The target is sarcosine oxidase subunit gamma from Alphaproteobacteria.

Target sequence: MTAFGARDPRVGRVGALTVNERSDIALASVAIRRGRDLTASAAAAGVPLPGPARHLSGTPCSAFWVTPEMWFVEAPFASHEDLAAHLKAAMGDAASITEQTDAWVILDLAAPDLAPLLERLSNVDFPAAPKGFATRTVIDHLGCYLIKHGPGSVRLYGPRSSAQSLWHAIEVAAASVW

Starting binder sequence: GEKMKKLKKRLKKLLKLISNDNFYEQGSYFLDFAEYYLNRDYSEDDEEEMEQYLKQFESFYYRWKRRHQ

All structures and binding outcomes described here come from calculation rather than measurement.

The first candidate carries W64Y, in helix 3 of the binder, where the tryptophan only grazes target N123. The substitution is computed to be favorable, and this candidate becomes the parent sequence. Tyrosine makes the same glancing contact, so the contacts do not explain the gain.

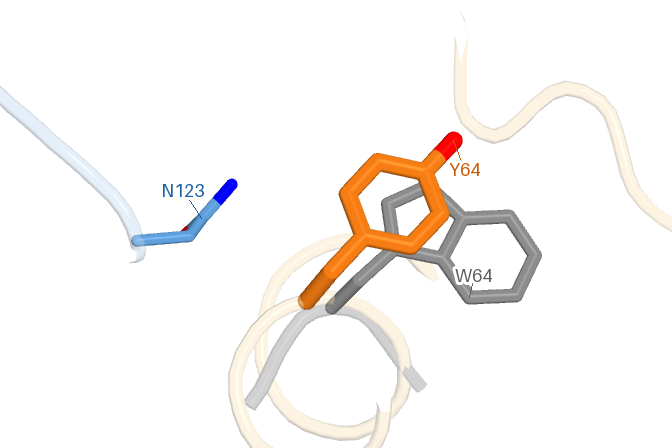
W64Y is shown near target N123, with the old side chain gray, the new one orange and target residues blue. Dashes in these pictures mark polar contacts in a single prediction; the text counts only contacts that most of the models share.

R67D replaces a helix 3 arginine that forms a salt bridge with target E119 and hydrogen bonds to N123 and the backbone of E119 and S122. The result is a poorer predicted binder, and R67 stays. Aspartate holds no lasting contact, probably because it is too short and shares the charge of E119.

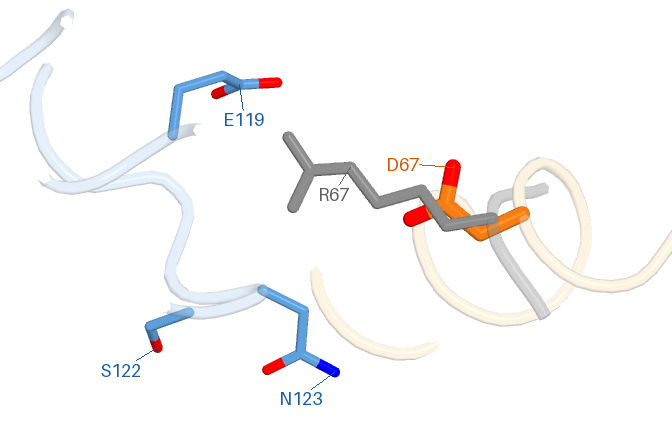
R67D is shown with target E119, S122 and N123.

Binder F60, also in helix 3, rests against target N123 and V124, and F60N exchanges its ring for a small amide. The predicted gain is large, and N60 enters the parent sequence. Asparagine still meets V124 and adds a hydrogen bond to the backbone of target D125. Elsewhere, binder Q26 reaches target N123, and binder D32 pairs with target R136. This loop seems to suit a compact polar partner, which may also let the neighboring helix settle closer.

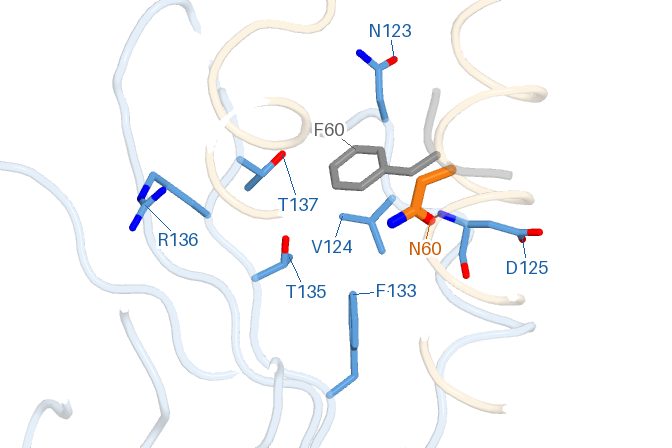
F60N is shown with target N123, V124, D125 and nearby strand residues.

In Y62K+R63K, the tyrosine being replaced has no persistent contact, while the arginine lies against target E119, N123 and D125. The calculation favors the pair, and both are carried forward. K62 remains uninvolved, but K63 forms a salt bridge with target E119 and hydrogen bonds to the backbone of S122 and V124. Its compact ammonium group plausibly fits among the loop's carbonyl oxygens, although neither substitution is tested alone.

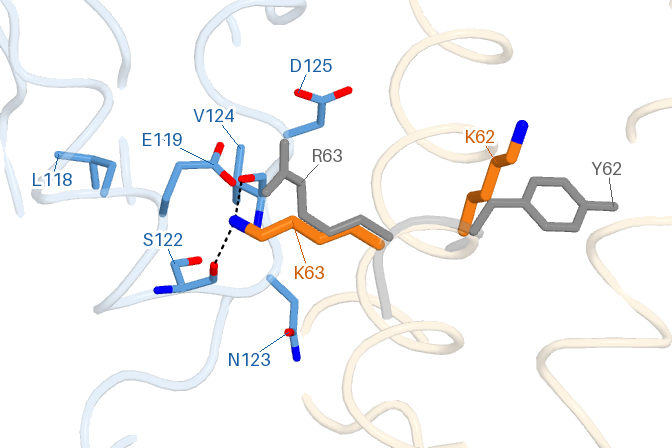
Y62K+R63K is shown with target L118, E119 and S122 through D125.

F33L+E49R alters a helix 2 phenylalanine that covers target P52 and A53 and a helix 3 glutamate that pairs with target R54. The combination is predicted to be very harmful and is dropped. No reliable binding arrangement emerges. Arginine could repel R54, and leucine lacks a flat ring to lay against the proline, so either might be responsible.

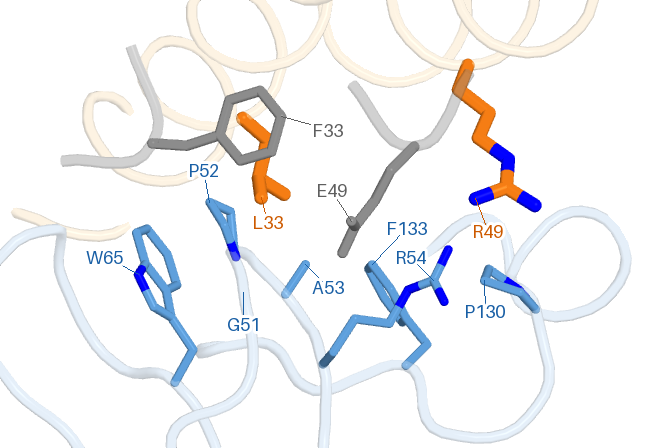
F33L+E49R is shown with target P52, A53, R54 and surrounding residues.

Q56A shortens a helix 3 glutamine that hydrogen bonds to the backbone of target D125 and A129 and touches P130 and F133. This is computed to be unfavorable, so the parent sequence is unchanged. Alanine keeps only the F133 contact, and binder E25 also loses some packing. The glutamine's reach and hydrogen-bonding amide are probably what the loop needs.

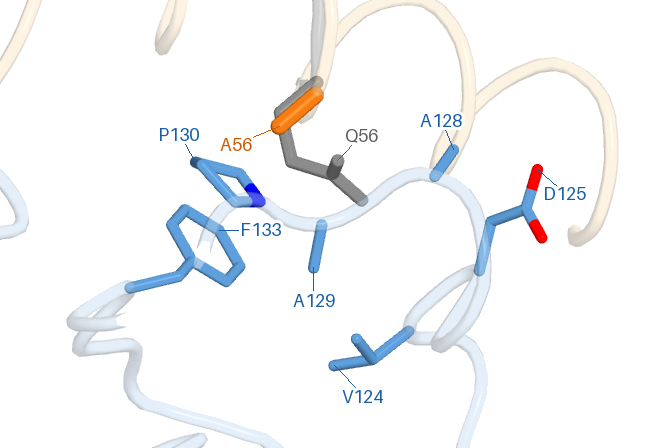
Q56A is shown with target D125, A129, P130 and F133.

E25G+Y29R+Q56R changes that glutamine again, along with two helix 2 residues. Binder E25 lies along target R136 to V138 and forms a salt bridge with R136. Binder Y29 nestles among target A53, W65, V66 and A134 to R136, hydrogen bonding to the backbone of W65 and A134. The candidate is strongly disfavored by the calculation and is set aside. Its placement on the target is uncertain. An arginine at binder position 29 would bring positive charge into a close-packed site beside target R136, but the three effects cannot be separated.

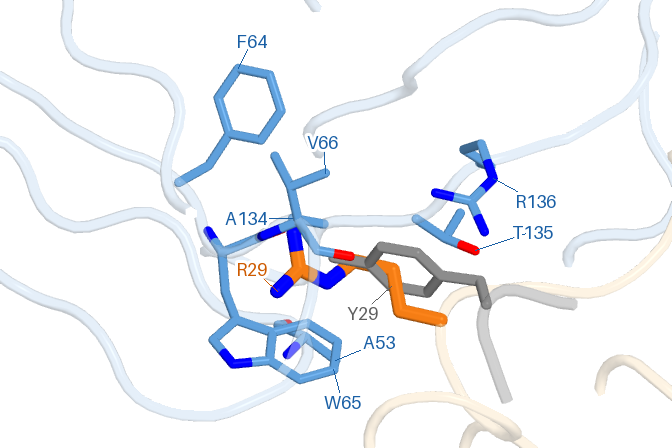
Y29R, laid onto the parent sequence's pose, is shown with target W65, V66 and A134 through R136.

Y29V+D32V+Y37L puts aliphatic side chains at three helix 2 positions. Besides the tyrosine at 29, it replaces D32, which touches target W65, T67 and P68 and pairs with R136, and Y37, which leans on target P52. A large predicted loss follows, and none of the three is kept. The model cannot place this binder with confidence. Valine could neither fill the space of Y29 nor make its side-chain hydrogen bonds, though the other substitutions may contribute.

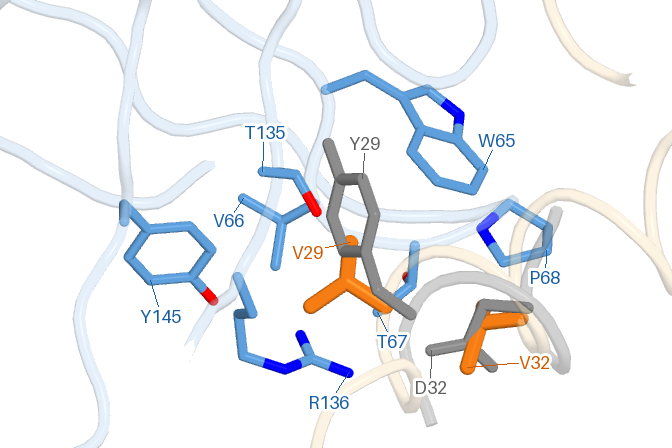
Y29V and D32V, laid onto the parent sequence's pose, are shown with target W65 through P68, T135 and R136.

E49L+F57S+Y64F lies wholly in helix 3. Here E49 pairs with target R54, F57 sits against target A53 and F133, and Y64 touches target N123. This is a much poorer predicted binder, and the parent sequence stands. No dependable complex is found. Losing a charge pair and a hydrophobic ring together could account for this, with the role of the tyrosine hydroxyl unresolved.

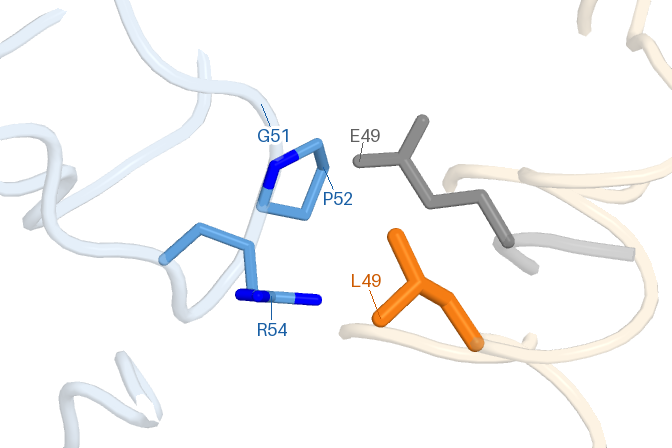
E49L is shown with target G51, P52 and R54.

Q52E adds a charge to a helix 3 residue whose only partner is target P130. The substitution is predicted to be harmful and is not adopted. Glutamate still touches the proline, while binder E25 loses its salt bridge to target R136 and binder F23 leaves target N123. Proline offers a carboxylate no compensating charge, but the local contacts give no clear explanation.

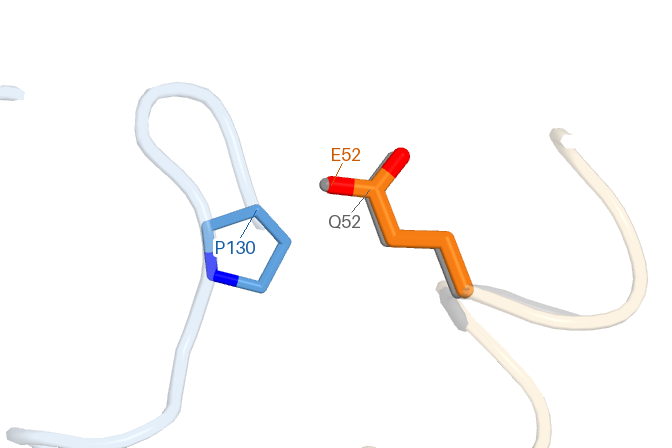
Q52E is shown beside target P130.

Its neighbor, binder Y53, spreads across target A53, R54, P130 and F133, and Y53S removes the ring. The substitution is predicted to be harmless, but with no gain the parent sequence keeps tyrosine. Serine hydrogen bonds to target R54, as binder Q52 now does too. These polar contacts may offset the lost packing.

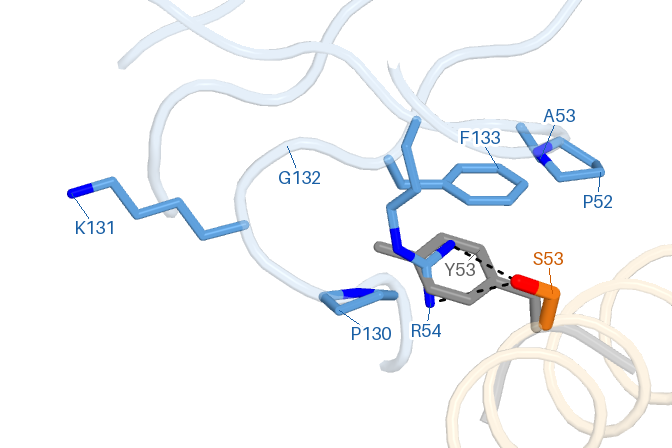
Y53S is shown with target A53, R54, P130 and F133.

Q26E+D32L+Y42L involves a helix 2 glutamine hydrogen bonded to target T137, the aspartate paired with target R136, and a loop tyrosine with no regular target contact. Together they are predicted to be helpful, and all three join the parent sequence. E26 keeps the T137 bond and adds hydrogen bonds to target N123 and the backbone of V138. L32 gives up the salt bridge but still lies on target T67 and P68, and L42 stays clear of the target. Binder K63 also reaches the backbone of target L118, while binder E25 parts from R136. The richer hydrogen bonding is a plausible cause, though no substitution is isolated.

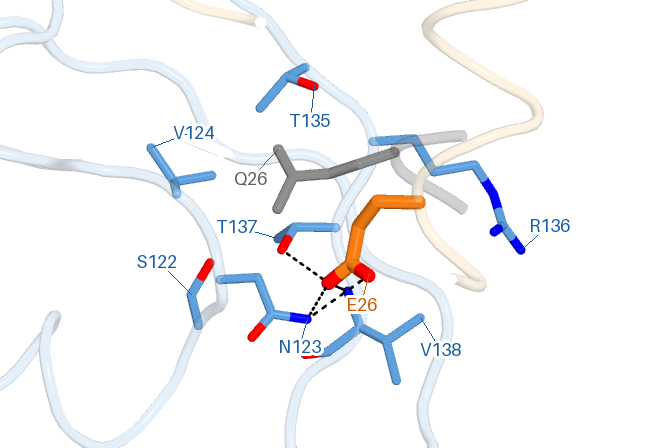
Q26E is shown with target N123, T137 and V138.

K63E reverses the charge of the binder lysine that pairs with target E119 and bonds to the backbone of L118, E119, S122 and V124. The calculation strongly disfavors it, and lysine is retained. The binder no longer has a trustworthy predicted position. A carboxylate cannot donate hydrogen bonds to carbonyl oxygens and would likely be repelled by E119.

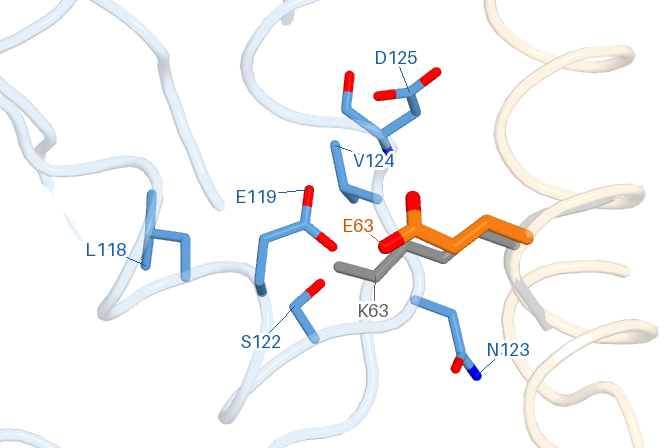
K63E, laid onto the parent sequence's pose, is shown with target L118, E119 and S122 through D125.

E25G+Q56A removes a glutamate that now touches only target V138, along with the glutamine that bonds to the backbone of target D125 and A129. The outcome is a predicted loss, and neither is carried forward. G25 only brushes the target strand, A56 again keeps just F133, and binder E26 and Y29 lose their bonds to the backbone of target V138 and A134, respectively. Since Q56A was unfavorable alone, it may explain much of this result.

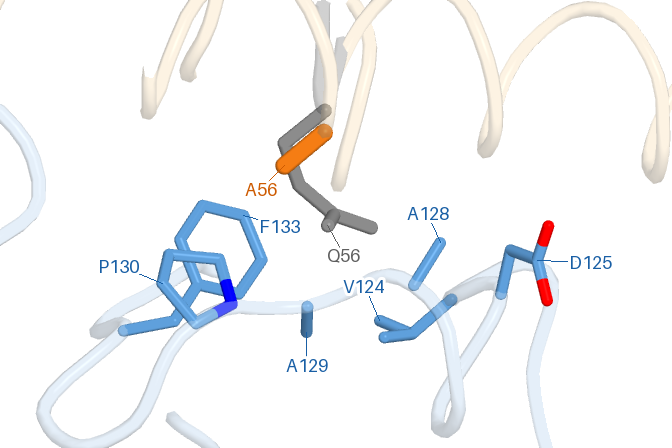
Q56A is shown with target D125, A128 through P130, and F133.

Y29F+F30V+Q52E takes the hydroxyl from the binder tyrosine that bonds to the backbone of target W65 and A134. It also changes F30, which has no stable target contact, and Q52, which touches target P130. The combination is computed to be highly unfavorable and is discarded. No convincing complex results. Q52E alone was milder in an earlier parent sequence, which casts suspicion on the missing hydroxyl or on F30, whose ring may support the binder's own fold.

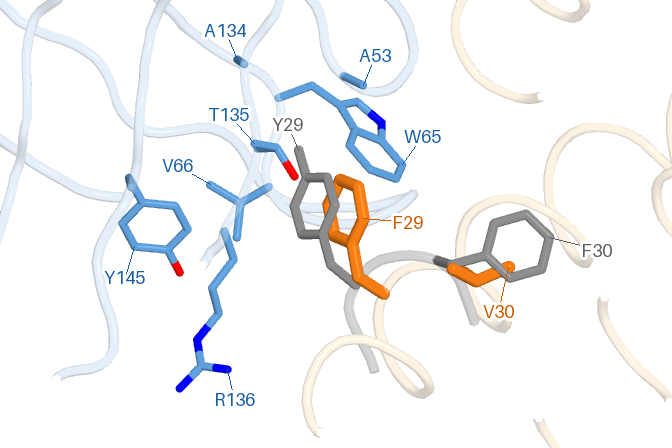
Y29F and F30V are shown with target W65, V66 and A134 through R136.

The best design is the parent sequence carrying Q26E+D32L+Y42L+F60N+Y62K+R63K+W64Y. It is a far better predicted binder than the starting design, and its interface is modelled with confidence.

Final binder sequence: GEKMKKLKKRLKKLLKLISNDNFYEEGSYFLLFAEYYLNRDLSEDDEEEMEQYLKQFESNYKKYKRRHQ

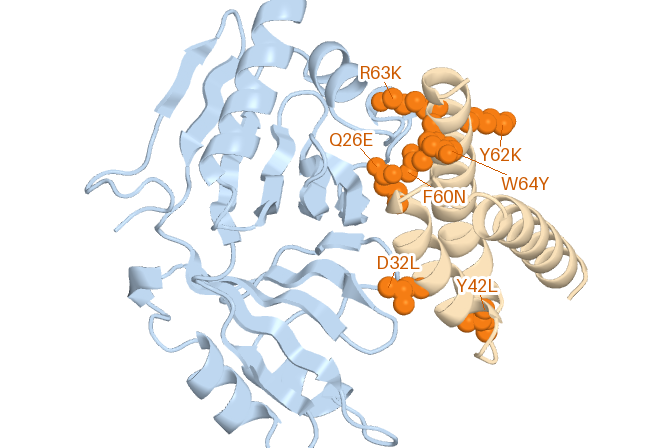
The final complex is shown with the target pale blue, the binder pale orange and the side chains that differ from the start as orange spheres.

Against this target, the predictions favor helix 3 side chains that hydrogen bond to the exposed backbone from target L118 to A129. These are a small amide at binder position 60, glutamine at 56, lysine at 63 and arginine at 67. Acidic residues at 63 or 67, near target E119, are disfavored, as are alanine at 56, phenylalanine at 60 and glutamate at 52.

On helix 2, the predictions favor keeping tyrosine at 29, against the target strands bearing W65 and A134. Every candidate that replaces it fares much worse, although each has other substitutions too. Support is similarly indirect for glutamate at binder position 26 near target T137, leucine at 32 on target P68, glutamate at 49 opposite target R54, and aromatic rings at 33, 37 and 57 around target P52, A53 and F133. The ring at binder position 53 appears dispensable despite its broad contact, as serine is predicted to serve about as well.